Designing a minibinder against peptide-methionine (R)-S-oxide reductase

We began with an 89-residue helical minibinder, modelled against the loops and strands of a eumetazoan peptide-methionine (R)-S-oxide reductase. Every structure and binding effect here came from computation, not measurement.

The target: MSSQQSDPGVVDKSQLEEAKKKLTPEQYHVTQEKGTERPFSGVYNKHSEPGTYRCVVCNDLLFESDSKFDSGCGWPAFSDVIDKSKVKLTTDSSHGMIRTEVTCNNCGAHLGHVFDDGPRPTGQRYCINSCSLNFEAKR

The starting binder: MIKLLLERVEELEKNMMHYPGGLTPIEAKILKEIKKEIRKYEGLDLNAKELREIKKRLEKILKKYGQKTMAINILFIADKVIKKAEELE

Predicted starting complex, target first:
Amino acid sequence: MSSQQSDPGVVDKSQLEEAKKKLTPEQYHVTQEKGTERPFSGVYNKHSEPGTYRCVVCNDLLFESDSKFDSGCGWPAFSDVIDKSKVKLTTDSSHGMIRTEVTCNNCGAHLGHVFDDGPRPTGQRYCINSCSLNFEAKR
Amino acid sequence: MIKLLLERVEELEKNMMHYPGGLTPIEAKILKEIKKEIRKYEGLDLNAKELREIKKRLEKILKKYGQKTMAINILFIADKVIKKAEELE
Repeated sequence: MSSQQSDPGVVDKSQLEEAKKKLTPEQYHVTQEKGTERPFSGVYNKHSEPGTYRCVVCNDLLFESDSKFDSGCGWPAFSDVIDKSKVKLTTDSSHGMIRTEVTCNNCGAHLGHVFDDGPRPTGQRYCINSCSLNFEAKR
Repeated sequence: MIKLLLERVEELEKNMMHYPGGLTPIEAKILKEIKKEIRKYEGLDLNAKELREIKKRLEKILKKYGQKTMAINILFIADKVIKKAEELE
């Protein structure tokens, strides 16, 4: 069932806090403290099953398997987000690098970074932590 | 100044390998070419004007690959090294 409107409303603070309490320490560290899972360690790094990837915190839809590709970089990579409004992009100058951070636009969870060395036609590589996502298989 | 430029590029490469995004094969190839170009000038005492010419050569390499994020990082490093050279003149 497709959605005509995906504009995120105001996130209910009590529901968000309850969701955060359910996160594992690694999920919390990555999504709430801008941490990073170790390269090649994430469950979705080599994952190729058809389906969708949702924010682990708020369950908003972020990526589809059709855009997933093997970048060889040690984290799951997507050539596009399902809808540009689902993420917020912010300049990140930490760790002696200038990168573009990707956060969930609905709840603010840190997801990863986006680069311009991805496959055509988008040219984009969304490099996303596995532990920031929940996969939902297509039937 | 060339040594400093090379050290900063090597530091960038190390950080890319250790932090999210990783170092893809194309990024590694670009960095290899950038370092090779910089190494041509090792041992030379170059002023800021000469360093700006080297920056132009690095820009040509970066344009060949069309990688905006890599270009931003490399040219930022070059600009900081040039600024330091200007301050010492």

From the binder's first helix, N15 hydrogen-bonded to the backbone of target H95 and lay against M97. In the following loop, Y19 rested on target H95 and M97, and P20 on target T36 and H113. The backbones of P20 and G21 hydrogen-bonded to target R99 and R125, respectively, and T24 to target D117. E27, in the second helix, formed a salt bridge with target R125 while sitting near the like-charged D117.

Farther along the binder, loop residue Q67 leaned on target D117. In the fourth helix, K68 and T69 hydrogen-bonded to target D116, and T69 also met target F115. I72, N73 and F76 gathered around target I98.

A script chose each round's substitutions and applied them to the running best.

1. We started with I26->V, in the second helix, which was predicted to come out level with the starting design. Isoleucine had only grazed target D117. The valine variant could not be placed reliably, so its contacts offered no explanation. I26 stayed.

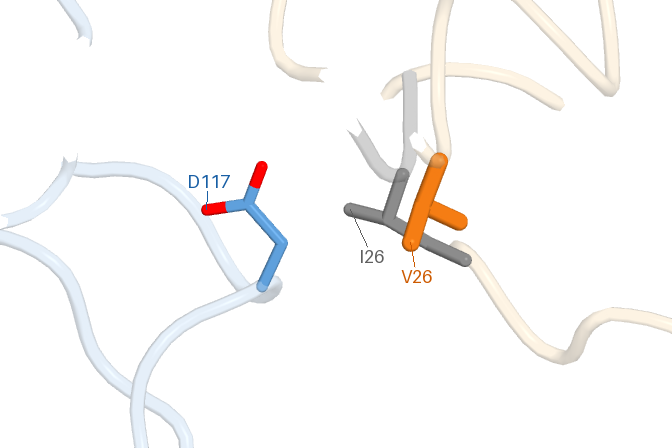
I26->V beside target D117, with the old side chain gray, the new one orange and target residues blue. Throughout, dashed lines are the polar contacts of just the one model drawn; the text counts only contacts that most of the models share.

2. Applied to the running best, P20->E favored binding in the model. Glutamate kept this loop position's contact with target T36 and its backbone hydrogen bond to R99. It added a salt bridge to R99 and hydrogen bonds to target H110, H113 and N129, although binder T24 lost its bond to target D117. A carboxylate probably satisfied polar groups that proline could not. E20 was carried forward.

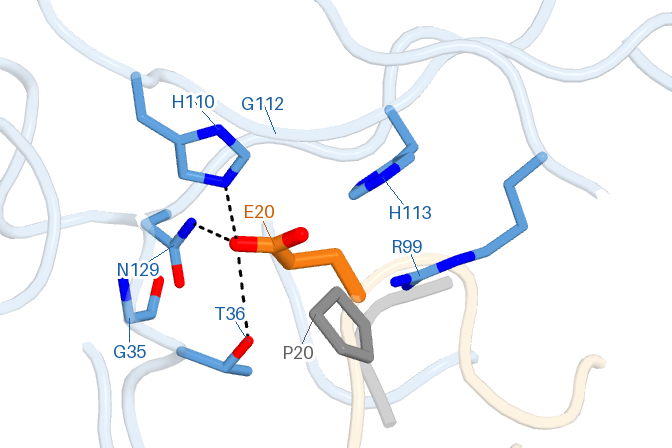
P20->E among target T36, R99, H110, H113 and N129.

3. For N73->I, in the fourth helix, predicted affinity fell steeply. Asparagine had hydrogen-bonded to the backbone of target I98, and the variant had no dependable placement. An isoleucine side chain cannot make that bond, which suggested that the amide helped anchor this helix. N73 stayed.

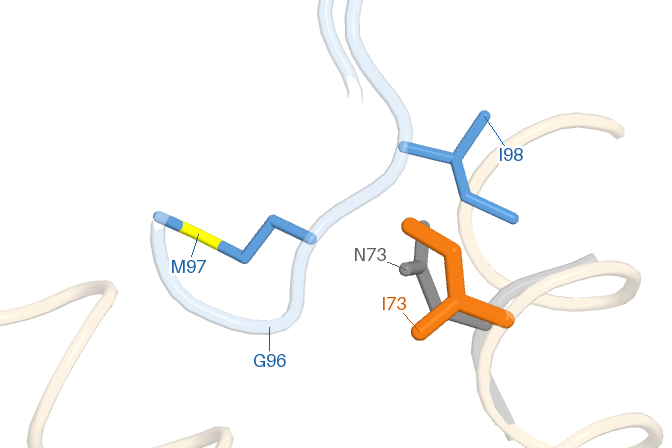
N73->I, laid onto the earlier design's pose, with target G96, M97 and I98.

4. With L12->K in the first helix, the binder was expected to bind worse. Leucine had rested on target M97, whereas lysine hardly reached it, and binder E20 lost its salt bridge to target R99. A charged side chain was probably a poor partner for the greasy methionine. The substitution was dropped.

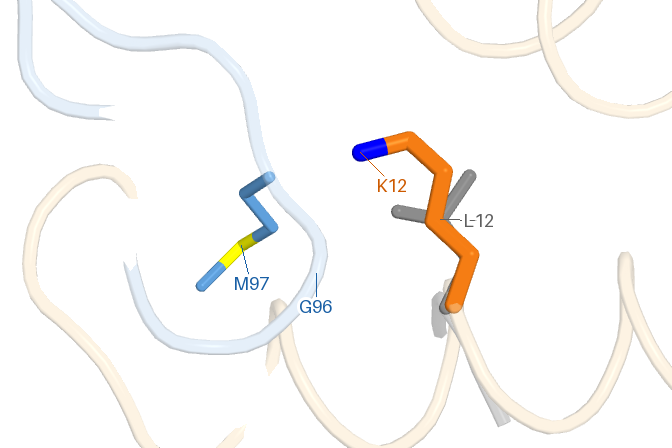
L12->K beside target G96 and M97.

5. G21->M, in the loop, appeared beneficial to predicted binding. The backbone hydrogen bond to target R125 survived, and the new side chain settled against target F115. Binder E20 gained packing against target H113, while Y19 lost a hydrogen bond to target H95. Methionine likely covered a hydrophobic surface that glycine had left bare. M21 joined the running best.

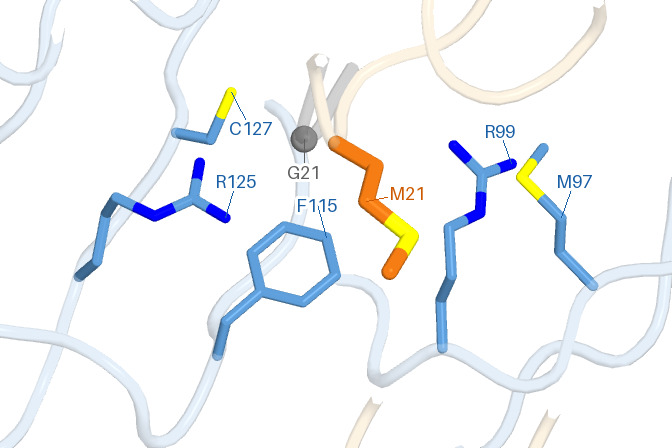
G21->M among target M97, R99, F115, R125 and C127.

6. H18->E, in the first helix, was predicted to come out far behind the running best. Histidine had only brushed target T36, P39 and W75, and glutamate held no lasting contact. But notice the neighbor: binder E20 gained packing against target R99 and F115 while losing T36, its hydrogen bond to H110 and its backbone bond to R99. The damage may therefore have been indirect, through a displaced loop. H18 stayed.

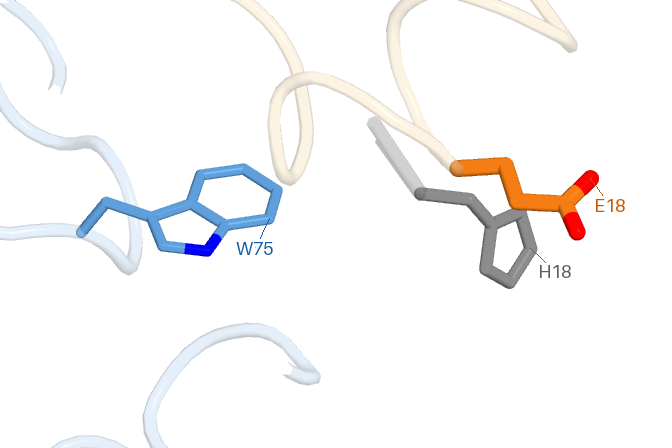
H18->E beside target W75.

7. Applied to the running best, E53->K was binding-neutral in the model. Neither side chain at this third-helix position made steady contact with the target, which probably explained why reversing the charge mattered so little. The running best was unchanged.

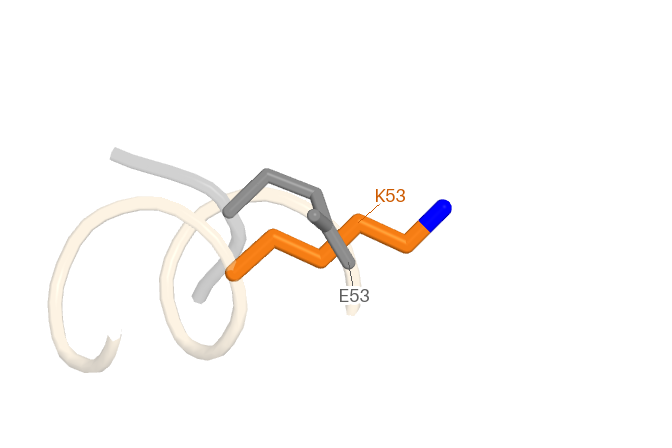
E53->K, with no target residue close enough to draw.

8. For Y19->G/E27->G, predicted affinity declined. In the loop, Y19's packing on target H95 and M97 gave way to glancing contacts with T36, P39 and W75. In the second helix, position 27 lost its salt bridge to target R125. The binder shifted, and its E20 moved from target T36 and H110 toward H95 and M97. Neither substitution could be blamed alone, and both were dropped.

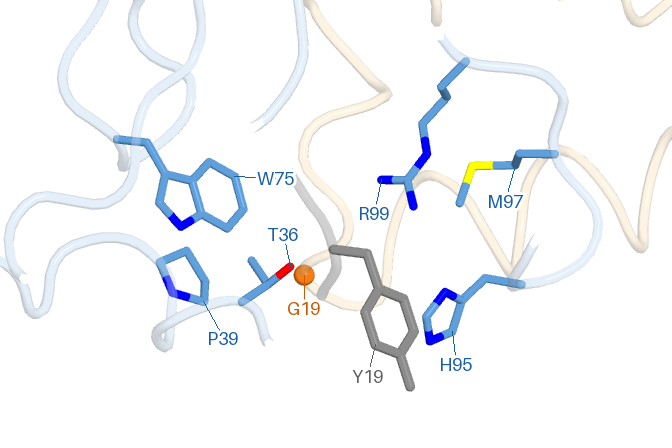
Y19->G among target T36, P39, W75, H95, M97 and R99.

9. With E20->L in the loop, the binder was expected to bind far worse. Glutamate had paired with target R99 and hydrogen-bonded to H110, H113 and N129, whereas the leucine variant found no convincing pose. Similar bulk without the polar chemistry was apparently not enough. E20 stayed.

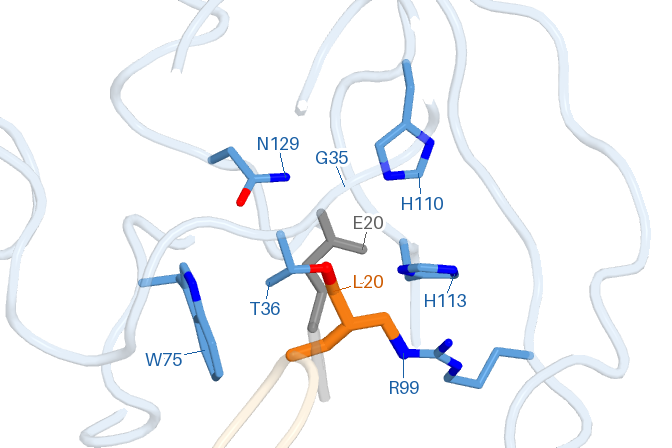
E20->L among target T36, R99, H110, H113 and N129.

10. E20->R appeared severely detrimental to predicted binding. Glutamate's polar network gave way to an uncertain placement. Arginine is longer and positive, so it probably fitted poorly in a site bordered by the target's own positive R99. We kept E20.

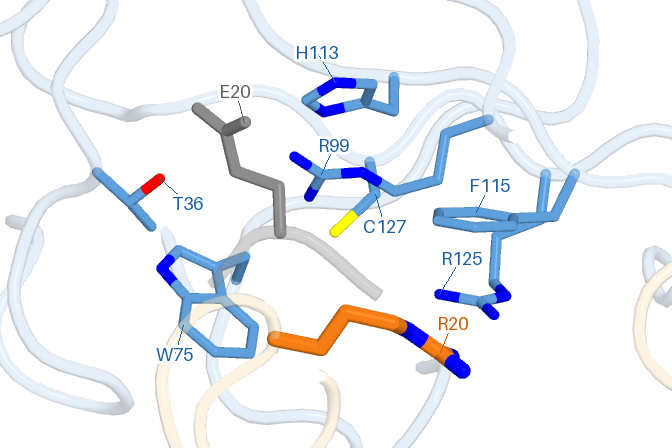
E20->R with target T36, W75, R99, H113 and R125.

11. L12->F/Q67->N was predicted to come out ahead of the running best. In the first helix, phenylalanine lay against target M97, as leucine had. In the loop before the fourth helix, the shorter asparagine only skimmed target D116 and D117, where glutamine had leaned on D117. Binder E20 also lost its packing against target H113. Aromatic rings often pair well with methionine, but neither substitution was tried alone, so the credit stayed with the pair. Both were carried forward.

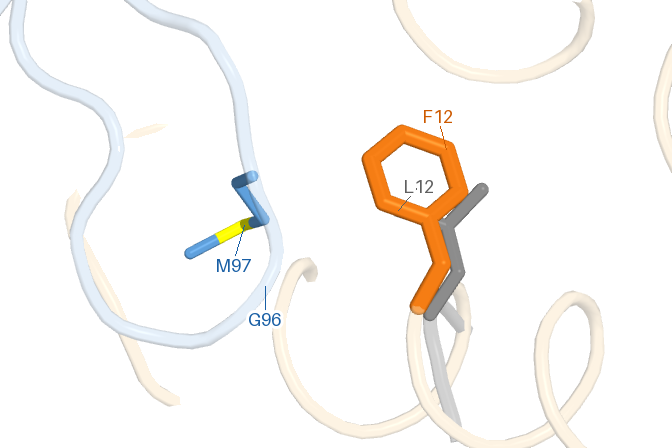
L12->F beside target G96 and M97.

12. Applied to this updated running best, H18->E strongly disfavored binding in the model. Histidine had made only light contact with target T36 and W75, yet the variant could not be positioned with confidence. Those slight contacts did not explain the loss, though the loop disturbance suggested in round 6 remained plausible. H18 stayed.

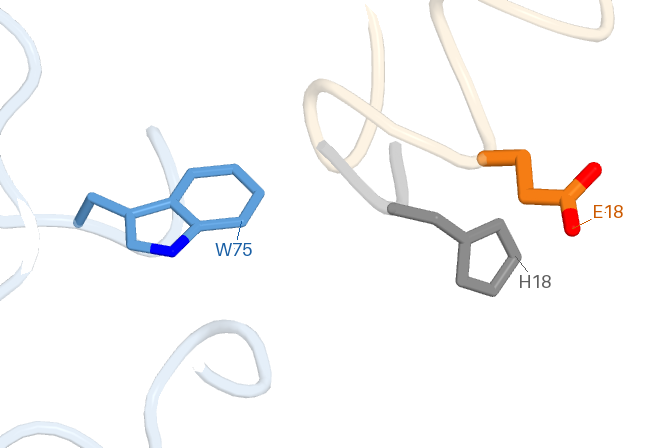
H18->E near target W75.

13. For F12->Y/I72->F, predicted affinity dropped sharply. F12 in the first helix had rested on target M97, and I72 in the fourth on target I98. The variant had no reliable pose. The added hydroxyl, the larger side chain at 72, or both may have upset that hydrophobic packing. Neither was kept.

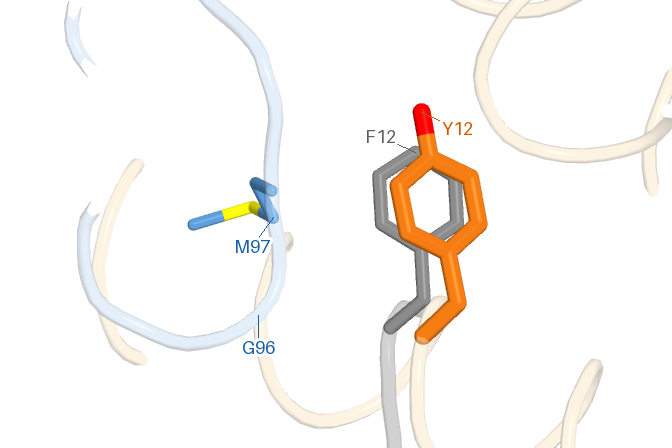
F12->Y beside target G96 and M97.

14. With E27->Q in the second helix, the binder was expected to bind far worse. Glutamine removed the like charge near target D117 but also the salt bridge to R125, leaving faint contacts with those residues and target F115. The lost bridge was one possible cause, but this comparison could not establish it. The substitution was dropped.

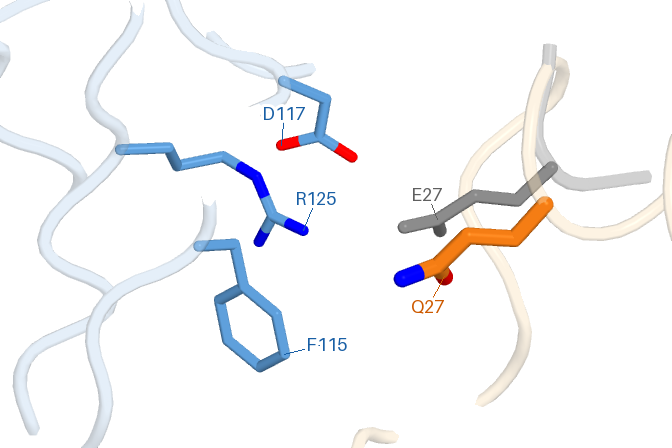
E27->Q beside target F115, D117 and R125.

15. E20->I, in the loop, appeared highly detrimental to predicted binding. No trustworthy pose emerged, and isoleucine had no means of reproducing glutamate's salt bridge to target R99 or its side-chain hydrogen bonds. Together with leucine and arginine, it pointed to a site that preferred a carboxylate. E20 stayed.

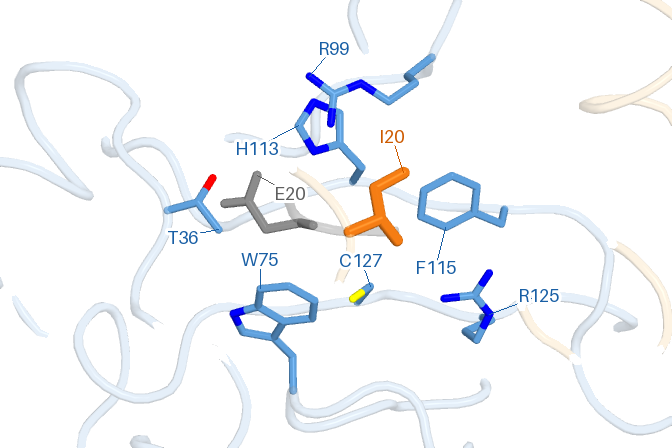
E20->I with target T36, W75, R99, H113 and F115.

16. M21->I was predicted to come out far behind the running best. Methionine had lain against target F115, with its backbone bonded to R125, while the variant's placement was uncertain. Both side chains are hydrophobic, so shape was the likelier issue: isoleucine branches next to the backbone and may have crowded the loop. M21 stayed.

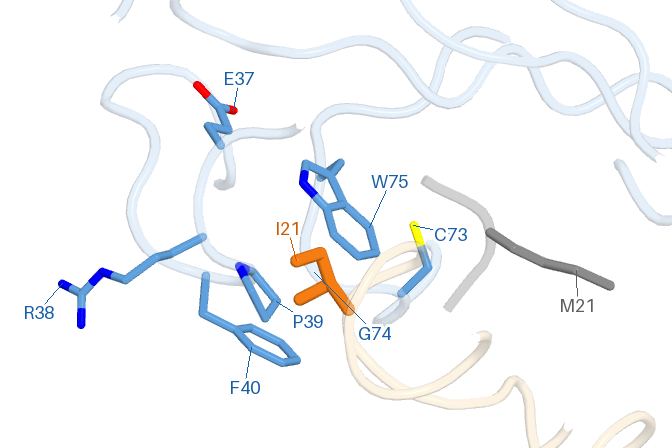
M21->I, laid onto the earlier design's pose, with target P39, F40, C73 and W75.

17. Applied to the running best, E27->T favored binding in the model. Threonine gave up the salt bridge to target R125 and only grazed D117, while binder E20 regained packing against target H113. So the bridge was apparently dispensable. Relief of repulsion from D117 may have helped, but glutamine had removed that charge too, and the contacts did not explain their opposite outcomes. T27 was carried forward.

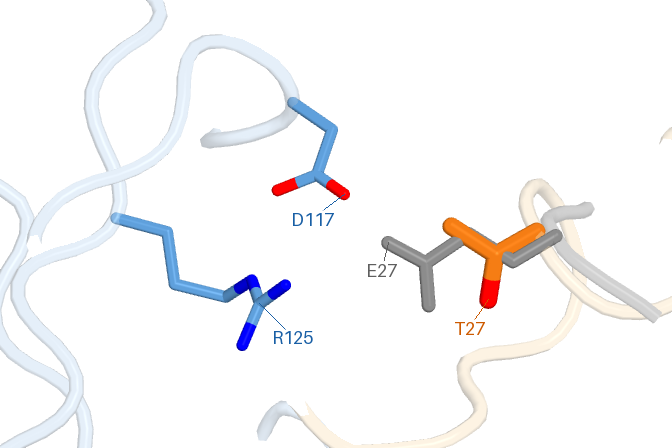
E27->T beside target D117 and R125.

18. For M21->P, predicted affinity fell far below the running best. Proline kept both the packing on target F115 and the backbone bond to R125, but its neighbors moved. Binder Y19 picked up target T36, while E20 met target W75 and F115 and lost T36, G112 and its hydrogen bond to H110. The rigid ring probably reshaped the loop at E20's expense. M21 stayed.

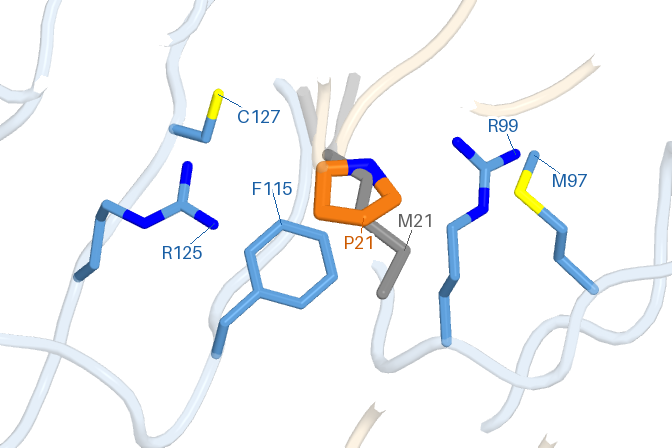
M21->P among target M97, R99, F115, R125 and C127.

That left the design from round 17 as the overall best, carrying L12->F/P20->E/G21->M/E27->T/Q67->N. It was predicted to bind far better than the start, with a confidently modelled interface.

The final binder: MIKLLLERVEEFEKNMMHYEMGLTPITAKILKEIKKEIRKYEGLDLNAKELREIKKRLEKILKKYGNKTMAINILFIADKVIKKAEELE

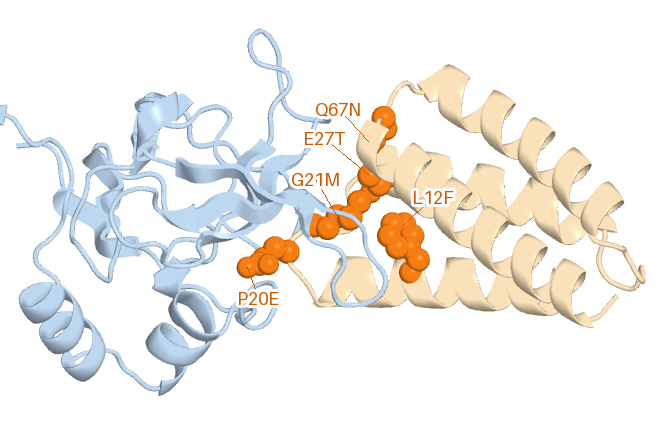
The whole final complex, with the target pale blue, the binder pale orange and side chains that differ from the start as orange spheres.

So what did this target want? The predictions favored glutamate at binder position 20, paired with target R99 and hydrogen-bonded to T36, H110, H113 and N129. Next door, they favored a flexible, unbranched methionine at 21 against target F115. Around that loop, binder F12, N15 and Y19 covered target M97, while I72 and F76 supplied hydrophobic packing on target I98. The amides of N15 and N73 bonded to the target's backbone, and the backbone of K68 held target D116. Threonine was the preferred residue tried at 27, and F12 and N67 were favored as a pair.

The predictions argued against hydrophobic or positive side chains at 20, isoleucine or proline at 21, lysine at 12, glutamate at 18, glutamine at 27 and isoleucine at 73. They also disfavored the pairs Y19->G/E27->G and F12->Y/I72->F. Above all, they favored keeping E20 seated in its polar site, since several substitutions that fared poorly elsewhere on the binder also disturbed it.